The site on this GIY-YIG domain-containing protein from Eubacteriales posed a mixed chemical problem: hydrophobic side chains on strands and loops lay among charged ones, so a binder had to cover the greasy surface while accommodating the nearby charges. None of the binders here was made or assayed, and all structures and binding effects are computed.

Target sequence: MAGCTTLSVRNAMYWVYILHCADHTLYTGSTPRLERRIQEHNQGSGAKYTRGRRPVSLRQAWIVENRSQALRLEAFIKKLTRKEKEYLIDDPQDLLRLAKEKGYDFVIKIGDKSD

Starting minibinder: NPETFEEKIGRKMMAVFKEMGDKMSQAQTRAALKKYSEILRRAEAGEDEAKLDAEFEAFLEEIKAQ

Co-folded model of the target and the binder:
Amino acid sequence: MAGCTTLSVRNAMYWVYILHCADHTLYTGSTPRLERRIQEHNQGSGAKYTRGRRPVSLRQAWIVENRSQALRLEAFIKKLTRKEKEYLIDDPQDLLRLAKEKGYDFVIKIGDKSD
Amino acid sequence: NPETFEEKIGRKMMAVFKEMGDKMSQAQTRAALKKYSEILRRAEAGEDEAKLDAEFEAFLEEIKAQ
Repeated sequence: MAGCTTLSVRNAMYWVYILHCADHTLYTGSTPRLERRIQEHNQGSGAKYTRGRRPVSLRQAWIVENRSQALRLEAFIKKLTRKEKEYLIDDPQDLLRLAKEKGYDFVIKIGDKSD
Repeated sequence: NPETFEEKIGRKMMAVFKEMGDKMSQAQTRAALKKYSEILRRAEAGEDEAKLDAEFEAFLEEIKAQ
């Protein structure tokens, strides 16, 4: 190879998610394995914040292509007020529009709470 | 750095999401994500990754053909 096709550019599924905690607060995170990460939160091995606020449940999730995008979207969502987060939970397609307006045009799919 | 199985399966799923875009129904998206999770769980349980990869490819072809 001329050294360009082996750049190890990897497309993987990453999730950015919002959890509802037992004290009714919201937790935002990102992970390559949503189902496993929620199990870790509920088992007390997820994050310090959620360990004392179990059980947690998924409110909404979005899918992005890579870790860098996941971290950027996570940071964007973390800056939102509670009311703004509730709005995006109820209307997750609007995150795609808002993200594009803010320069985050990489959100691929709504992860979907309806399973 | 060789691609892990998880990275490969995720890449294939993302390629289908991007190729189909709005043509992929919510039901198809839900089914695809369920299959994706199943394939990864079976790989973690020790099933042959080459067979799992082929099974996932066949599933994705079915989705695209709908």

The starting binder used its N-terminus and first two helices. Its Met13, Met14, Leu33 and Tyr36 covered a patch formed by target Met13, Trp15, Ile63 and Val64, while its charged residues paired with target Arg10, Arg33, Glu35, Arg36 and Glu65.

## Mutant 1: E7K, L40R, R41T

With E7K, L40R and R41T together, predicted affinity fell far below that of the starting design. Binder Glu7 and Arg41 had formed salt bridges with target Arg10 and Glu35, and Leu40 had lain against target Arg33. The mutant could not be placed reliably. Positive charges facing arginines, and the loss of Glu35's partner, may each have contributed.

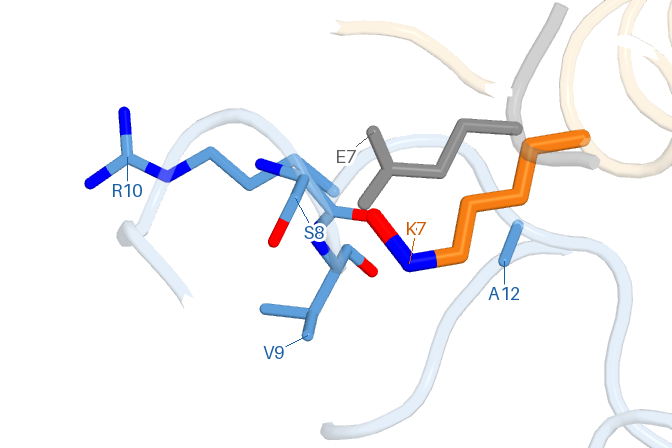
E7K near target Arg10 and Ala12, with the old side chain gray, the new one orange and target residues blue. Throughout, dashed lines are the polar contacts of just the one model drawn; some don't hold up in repeat predictions, and the text doesn't count them.

## Mutant 2: Y36F

Y36F was predicted to bind much more weakly. Tyr36, on the binder's second helix, had rested on target Met13, and with phenylalanine no dependable binding mode emerged. Only a hydroxyl was removed, suggesting that this position needed some polarity.

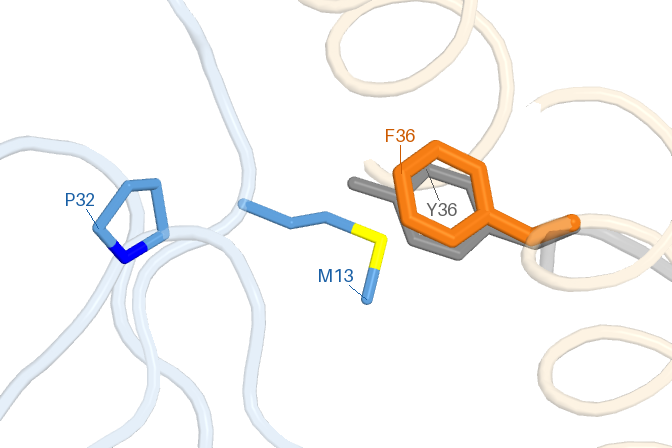
Y36F, laid onto the earlier pose, with target Met13 and Pro32.

## Mutant 3: E44D

E44D raised predicted affinity and became the best design so far. The shorter acid on the second helix kept the salt bridges to target Arg33 and Arg36. Binder Arg41 gained packing against target Glu35, while binder Arg11 left target Asn11. Aspartate may have held the charge in place with less flexibility.

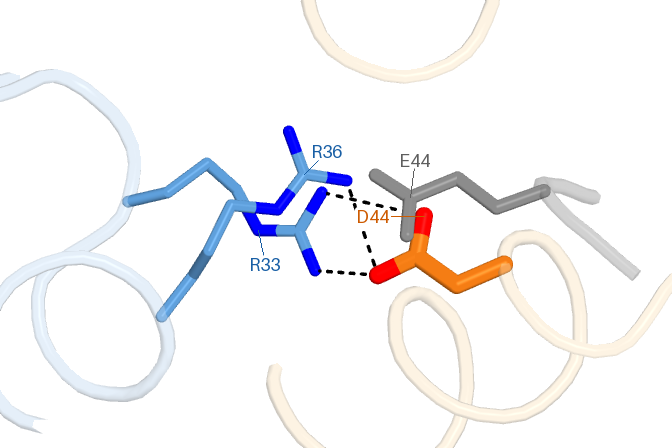
E44D with target Arg33 and Arg36.

## Mutant 4: S37L

Predicted affinity dropped sharply with S37L. Ser37, on the binder's second helix, had only grazed target Glu35, and leucine merely brushed Glu35 and Trp15. A bulky hydrocarbon probably made a poor neighbour for that carboxylate.

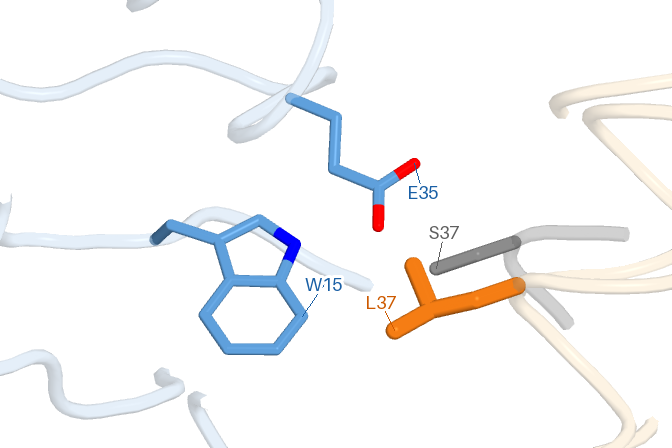
S37L with target Trp15 and Glu35.

## Mutant 5: P2D, E6W, L33F

The combination of P2D, E6W and L33F was predicted to bind far more weakly, and its position on the target was uncertain. Binder Pro2 had made a backbone hydrogen bond to target Arg10, Glu6 had paired with target Arg33, and Leu33 had nestled among target Met13, Trp15, Ile63 and Gly111. Lost charge pairing and crowding were plausible causes, but could not be separated.

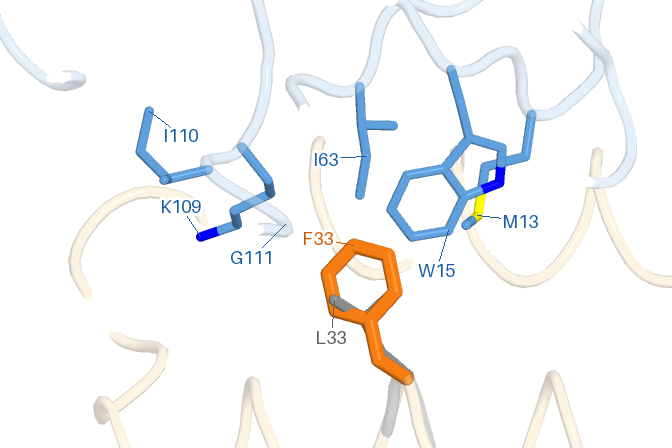
L33F, laid onto the earlier pose, with target Met13, Trp15, Ile63 and Gly111.

## Mutant 6: L40Y

L40Y lowered predicted affinity greatly. Tyrosine on the second helix lay against target Arg33 just as leucine had, so the contacts left the loss unexplained.

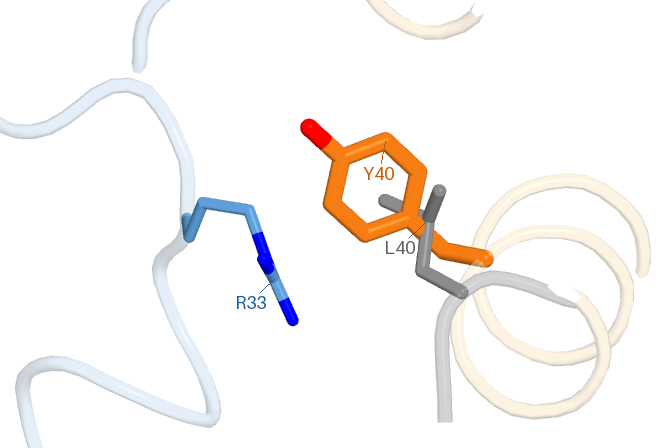
L40Y with target Arg33.

## Mutant 7: E7Y

E7Y caused a large fall in predicted affinity. On the first helix, tyrosine traded the salt bridge to target Arg10 for a hydrogen bond and spread over target Arg10, Asn11 and Ala12. Binder Asn1 also lost its backbone hydrogen bond to Arg10. The broader contact apparently could not replace the charge pair.

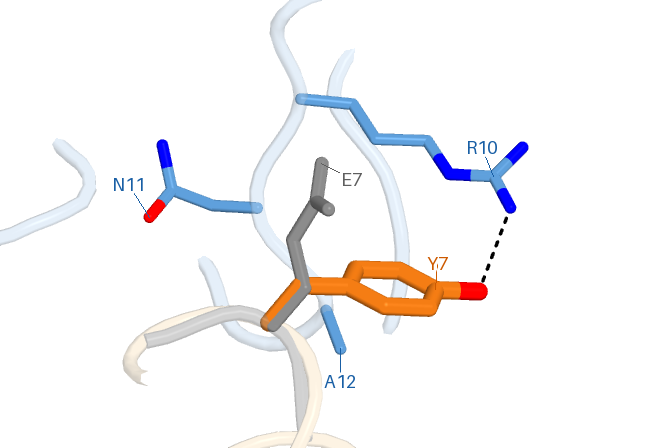
E7Y with target Arg10, Asn11 and Ala12, the old binder laid onto the new pose.

## Mutant 8: Y36H

Y36H was predicted to bind more tightly and joined Asp44 in the best design so far. Histidine still rested on target Met13. Binder Ser37 now hydrogen-bonded to target Glu35 as Arg41's packing there lapsed, and binder Glu6 and Lys18 reached target Pro32 and Val107. Given the phenylalanine result, a compact, polar ring seemed to suit this position.

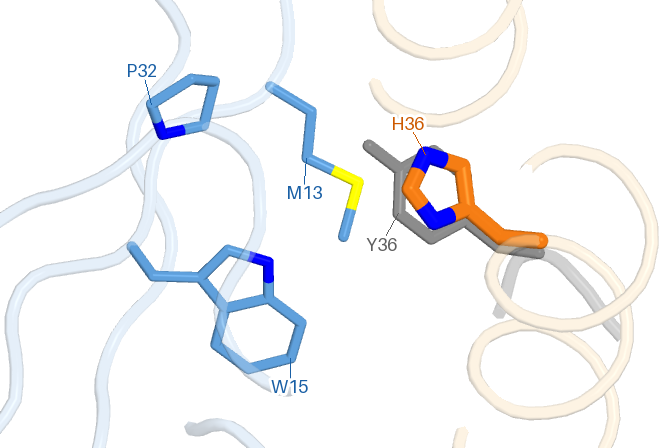
Y36H with target Met13, Trp15 and Pro32.

## Mutant 9: M14F

Predicted affinity fell with M14F. The ring on the first helix kept methionine's contacts with target Ile63, Val64 and Glu65, but exchanged target Met13 for Val107. Binder Lys18 lost Val107 and binder Ser37 lost its hydrogen bond to target Glu35, so in this background the ring may have unsettled other contacts.

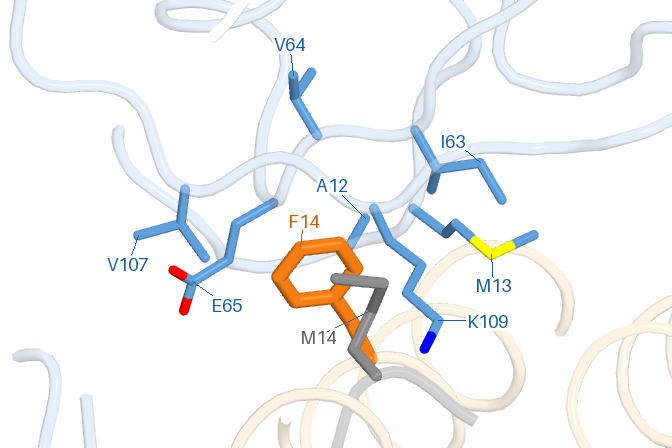
M14F with target Met13, Ile63, Val64, Glu65 and Val107.

## Mutant 10: E7D, K18H, H36Y

Together, E7D, K18H and the reversion H36Y were predicted to bind much more weakly. Binder Asp7 still paired with target Arg10 but no longer reached Ala12. His18 offered target Glu65 a hydrogen bond in place of a salt bridge, Tyr36 stayed on target Met13, and Ser37's bond to target Glu35 disappeared. Undoing Y36H probably contributed, though no mutation's share was isolated.

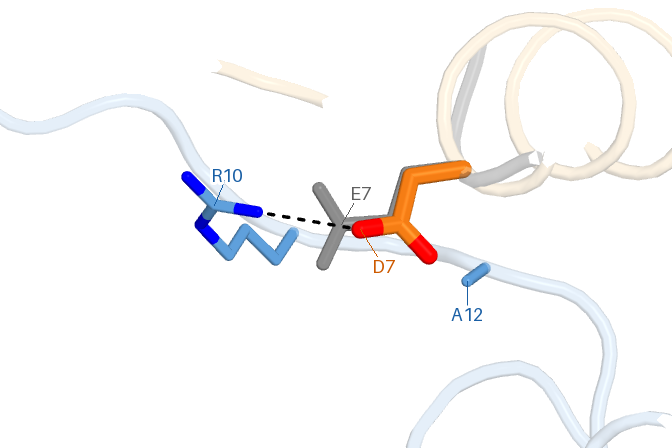
E7D with target Arg10 and Ala12.

## Mutant 11: N1D, K18Y, L40Q

Predicted affinity fell steeply with N1D, K18Y and L40Q. Binder Asp1 lost the backbone hydrogen bond to target Arg10, and Tyr18 touched target Val107 without pairing with Glu65. Gln40 remained against target Arg33, but Asp44 let go of target Arg36. The thinning of polar contacts may have been responsible.

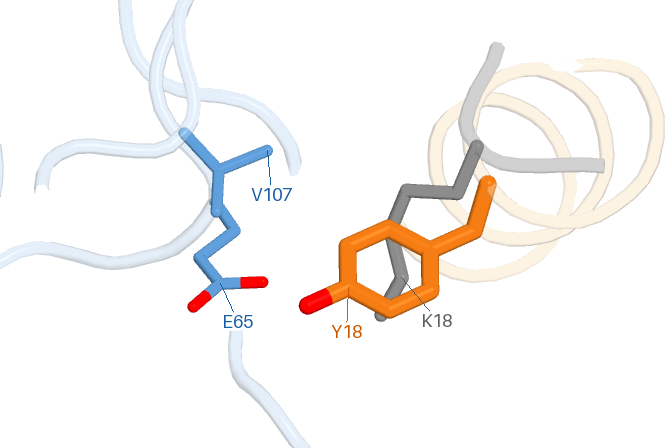
K18Y with target Glu65 and Val107.

## Mutant 12: Q26K

Q26K left predicted affinity essentially unchanged and was not kept. Neither side chain at this second-helix position made lasting contact with the target, although binder Glu6 lost its salt bridge to target Arg33.

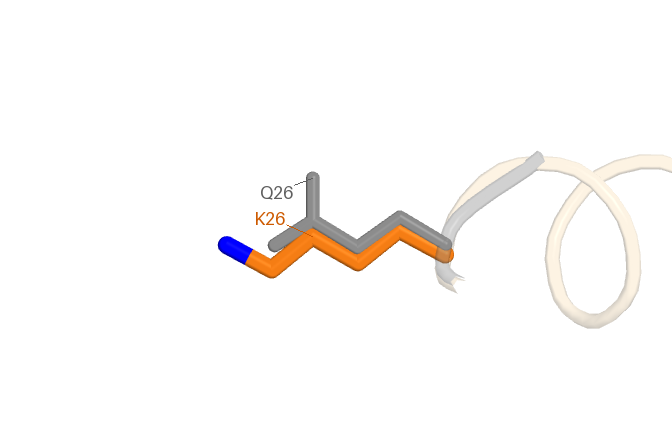
Q26K, with no target residue close enough to be drawn.

## Mutant 13: M13F

M13F was predicted to bind more weakly. The binder's new phenylalanine still met the target's Met13, but binder Met14 lost target Val64 and Lys18 lost target Val107. The rigid ring perhaps shifted the first helix where methionine could adapt.

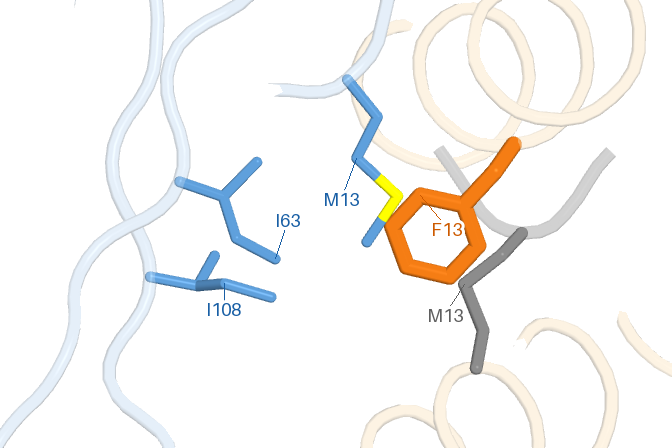
Binder M13F with target Met13, Ile63 and Ile108.

## Mutant 14: E6F

With E6F, predicted affinity was far lower. Phenylalanine on the first helix preserved the packing against target Pro32 and Arg33 but could not form the salt bridge. Binder Glu3 and Glu7 also slipped off target Arg10 and Ala12, respectively. Acidity seemed to matter more here than bulk.

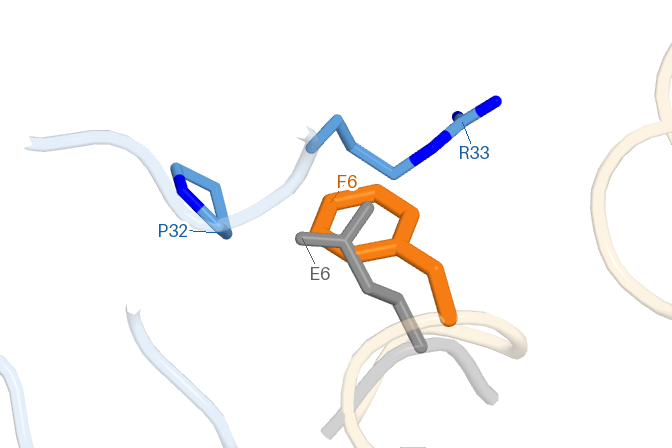
E6F with target Pro32 and Arg33.

## Mutant 15: G10A

G10A reduced predicted affinity. Binder Gly10 had only skimmed target Ala12 and Met13. With alanine, binder Glu7 and Met14 picked up target Asn11 and Ala12, but Glu7 lost its salt bridge to target Arg10 and Glu6 left target Pro32. Even a methyl group may have displaced the first helix along this loop.

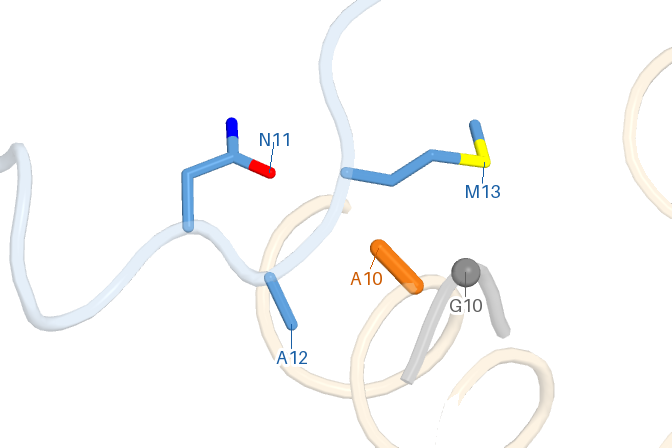
G10A with target Asn11, Ala12 and Met13.

## Mutant 16: M14F, Q26K, F59H

Predicted affinity rose with M14F, Q26K and F59H, and all three entered the best design so far. Binder Phe14 again covered target Ile63, Val64, Glu65 and Val107, Lys26 grazed target Ser114, and position 59, on the third helix, still had no stable target contact. Binder Phe17 gained target Ile63 and Thr29 hydrogen-bonded to target Lys109, while Glu6 left target Pro32. Alone, M14F had been unfavorable and Q26K neutral, so the gain presumably came from F59H, never tried singly, or from the combination.

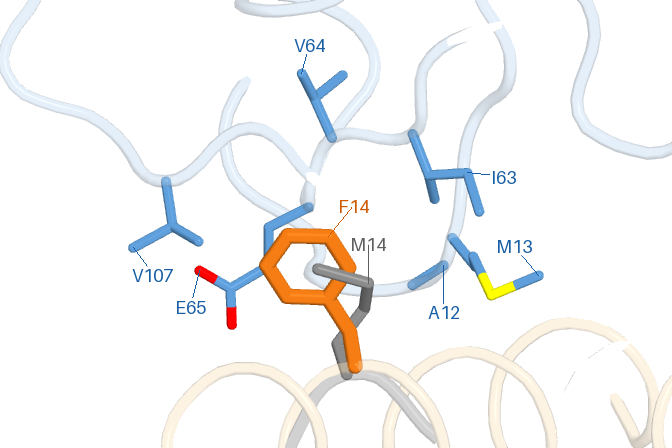
M14F with target Ile63, Val64, Glu65 and Val107.

## Mutant 17: K18Q

K18Q was predicted to bind far more weakly. Lys18, on the binder's first helix, had paired with target Glu65 and lain along Glu65 and Val107, whereas glutamine only brushed Val107. Both charge and reach probably mattered, consistent with the earlier mutants carrying histidine or tyrosine here.

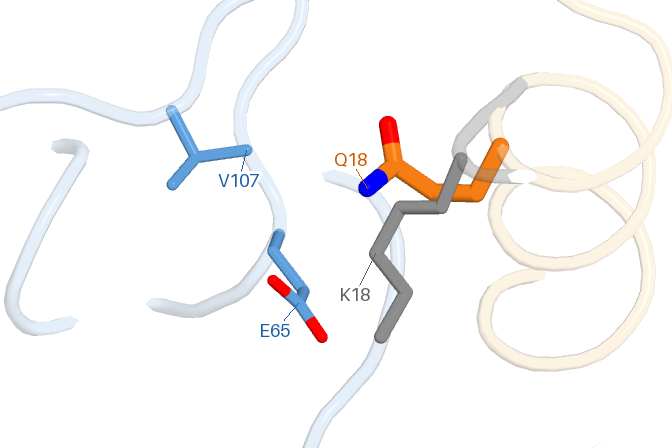
K18Q with target Glu65 and Val107.

## Mutant 18: D44E

The reversion D44E brought a large drop in predicted affinity. Binder Asp44 had by now paired only with target Arg33, and glutamate added Arg36. Binder Leu33 gained target Met13, but Ser37 lost its hydrogen bond to target Glu35. Aspartate was thus favored in both backgrounds, which the salt bridges alone did not explain.

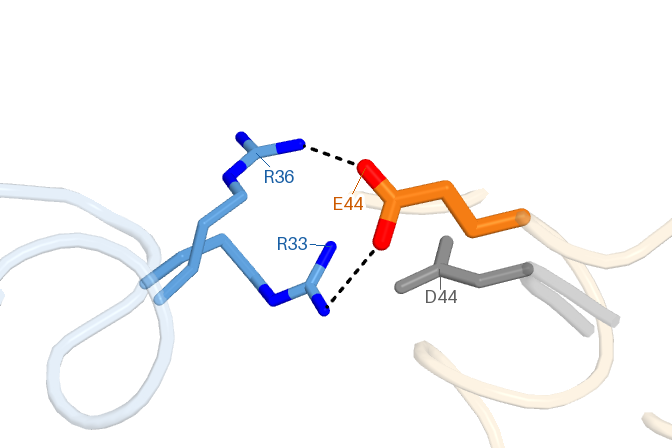
D44E with target Arg33 and Arg36.

## What the target wants

The best design overall was mutant 16, carrying M14F, Q26K, Y36H, E44D and F59H. It had a confidently modelled interface and was predicted to bind much more tightly than the start.

Final sequence: NPETFEEKIGRKMFAVFKEMGDKMSKAQTRAALKKHSEILRRADAGEDEAKLDAEFEAHLEEIKAQ

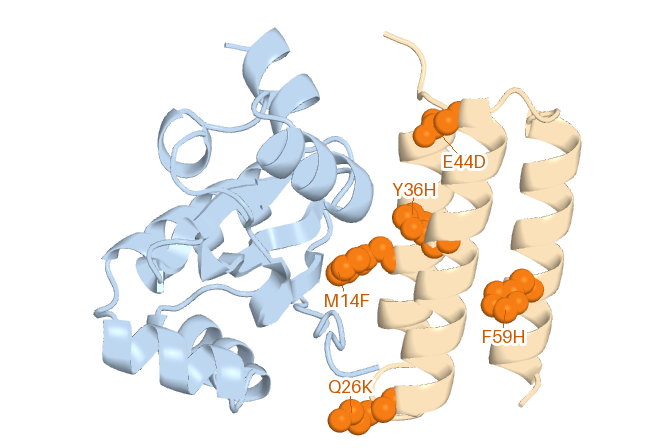
The final complex, with the target pale blue, the binder pale orange and side chains that differ from the start as orange spheres.

The predictions favored a hydrophobic centre with matched charges around it. Binder Met13, Phe14, Phe17 and Leu33 covered target Met13, Trp15, Ile63, Val64 and Val107, though Phe14 was favored only alongside Lys26 and His59. Around them, the preference was for glutamates at binder positions 6 and 7 and the shorter aspartate at 44, facing target Arg10, Arg33 and Arg36, and for lysine at 18, facing target Glu65. Binder Arg41 and Ser37 engaged target Glu35, and Thr29 engaged target Lys109.

Compact residues were favored at several binder positions: glycine at 10, histidine at 36, serine at 37 and leucine at 40. The predictions argued against replacing the interface charges with neutral or aromatic side chains, adding bulk at 10, 13, 37 or 40, and putting a wholly nonpolar ring at 36.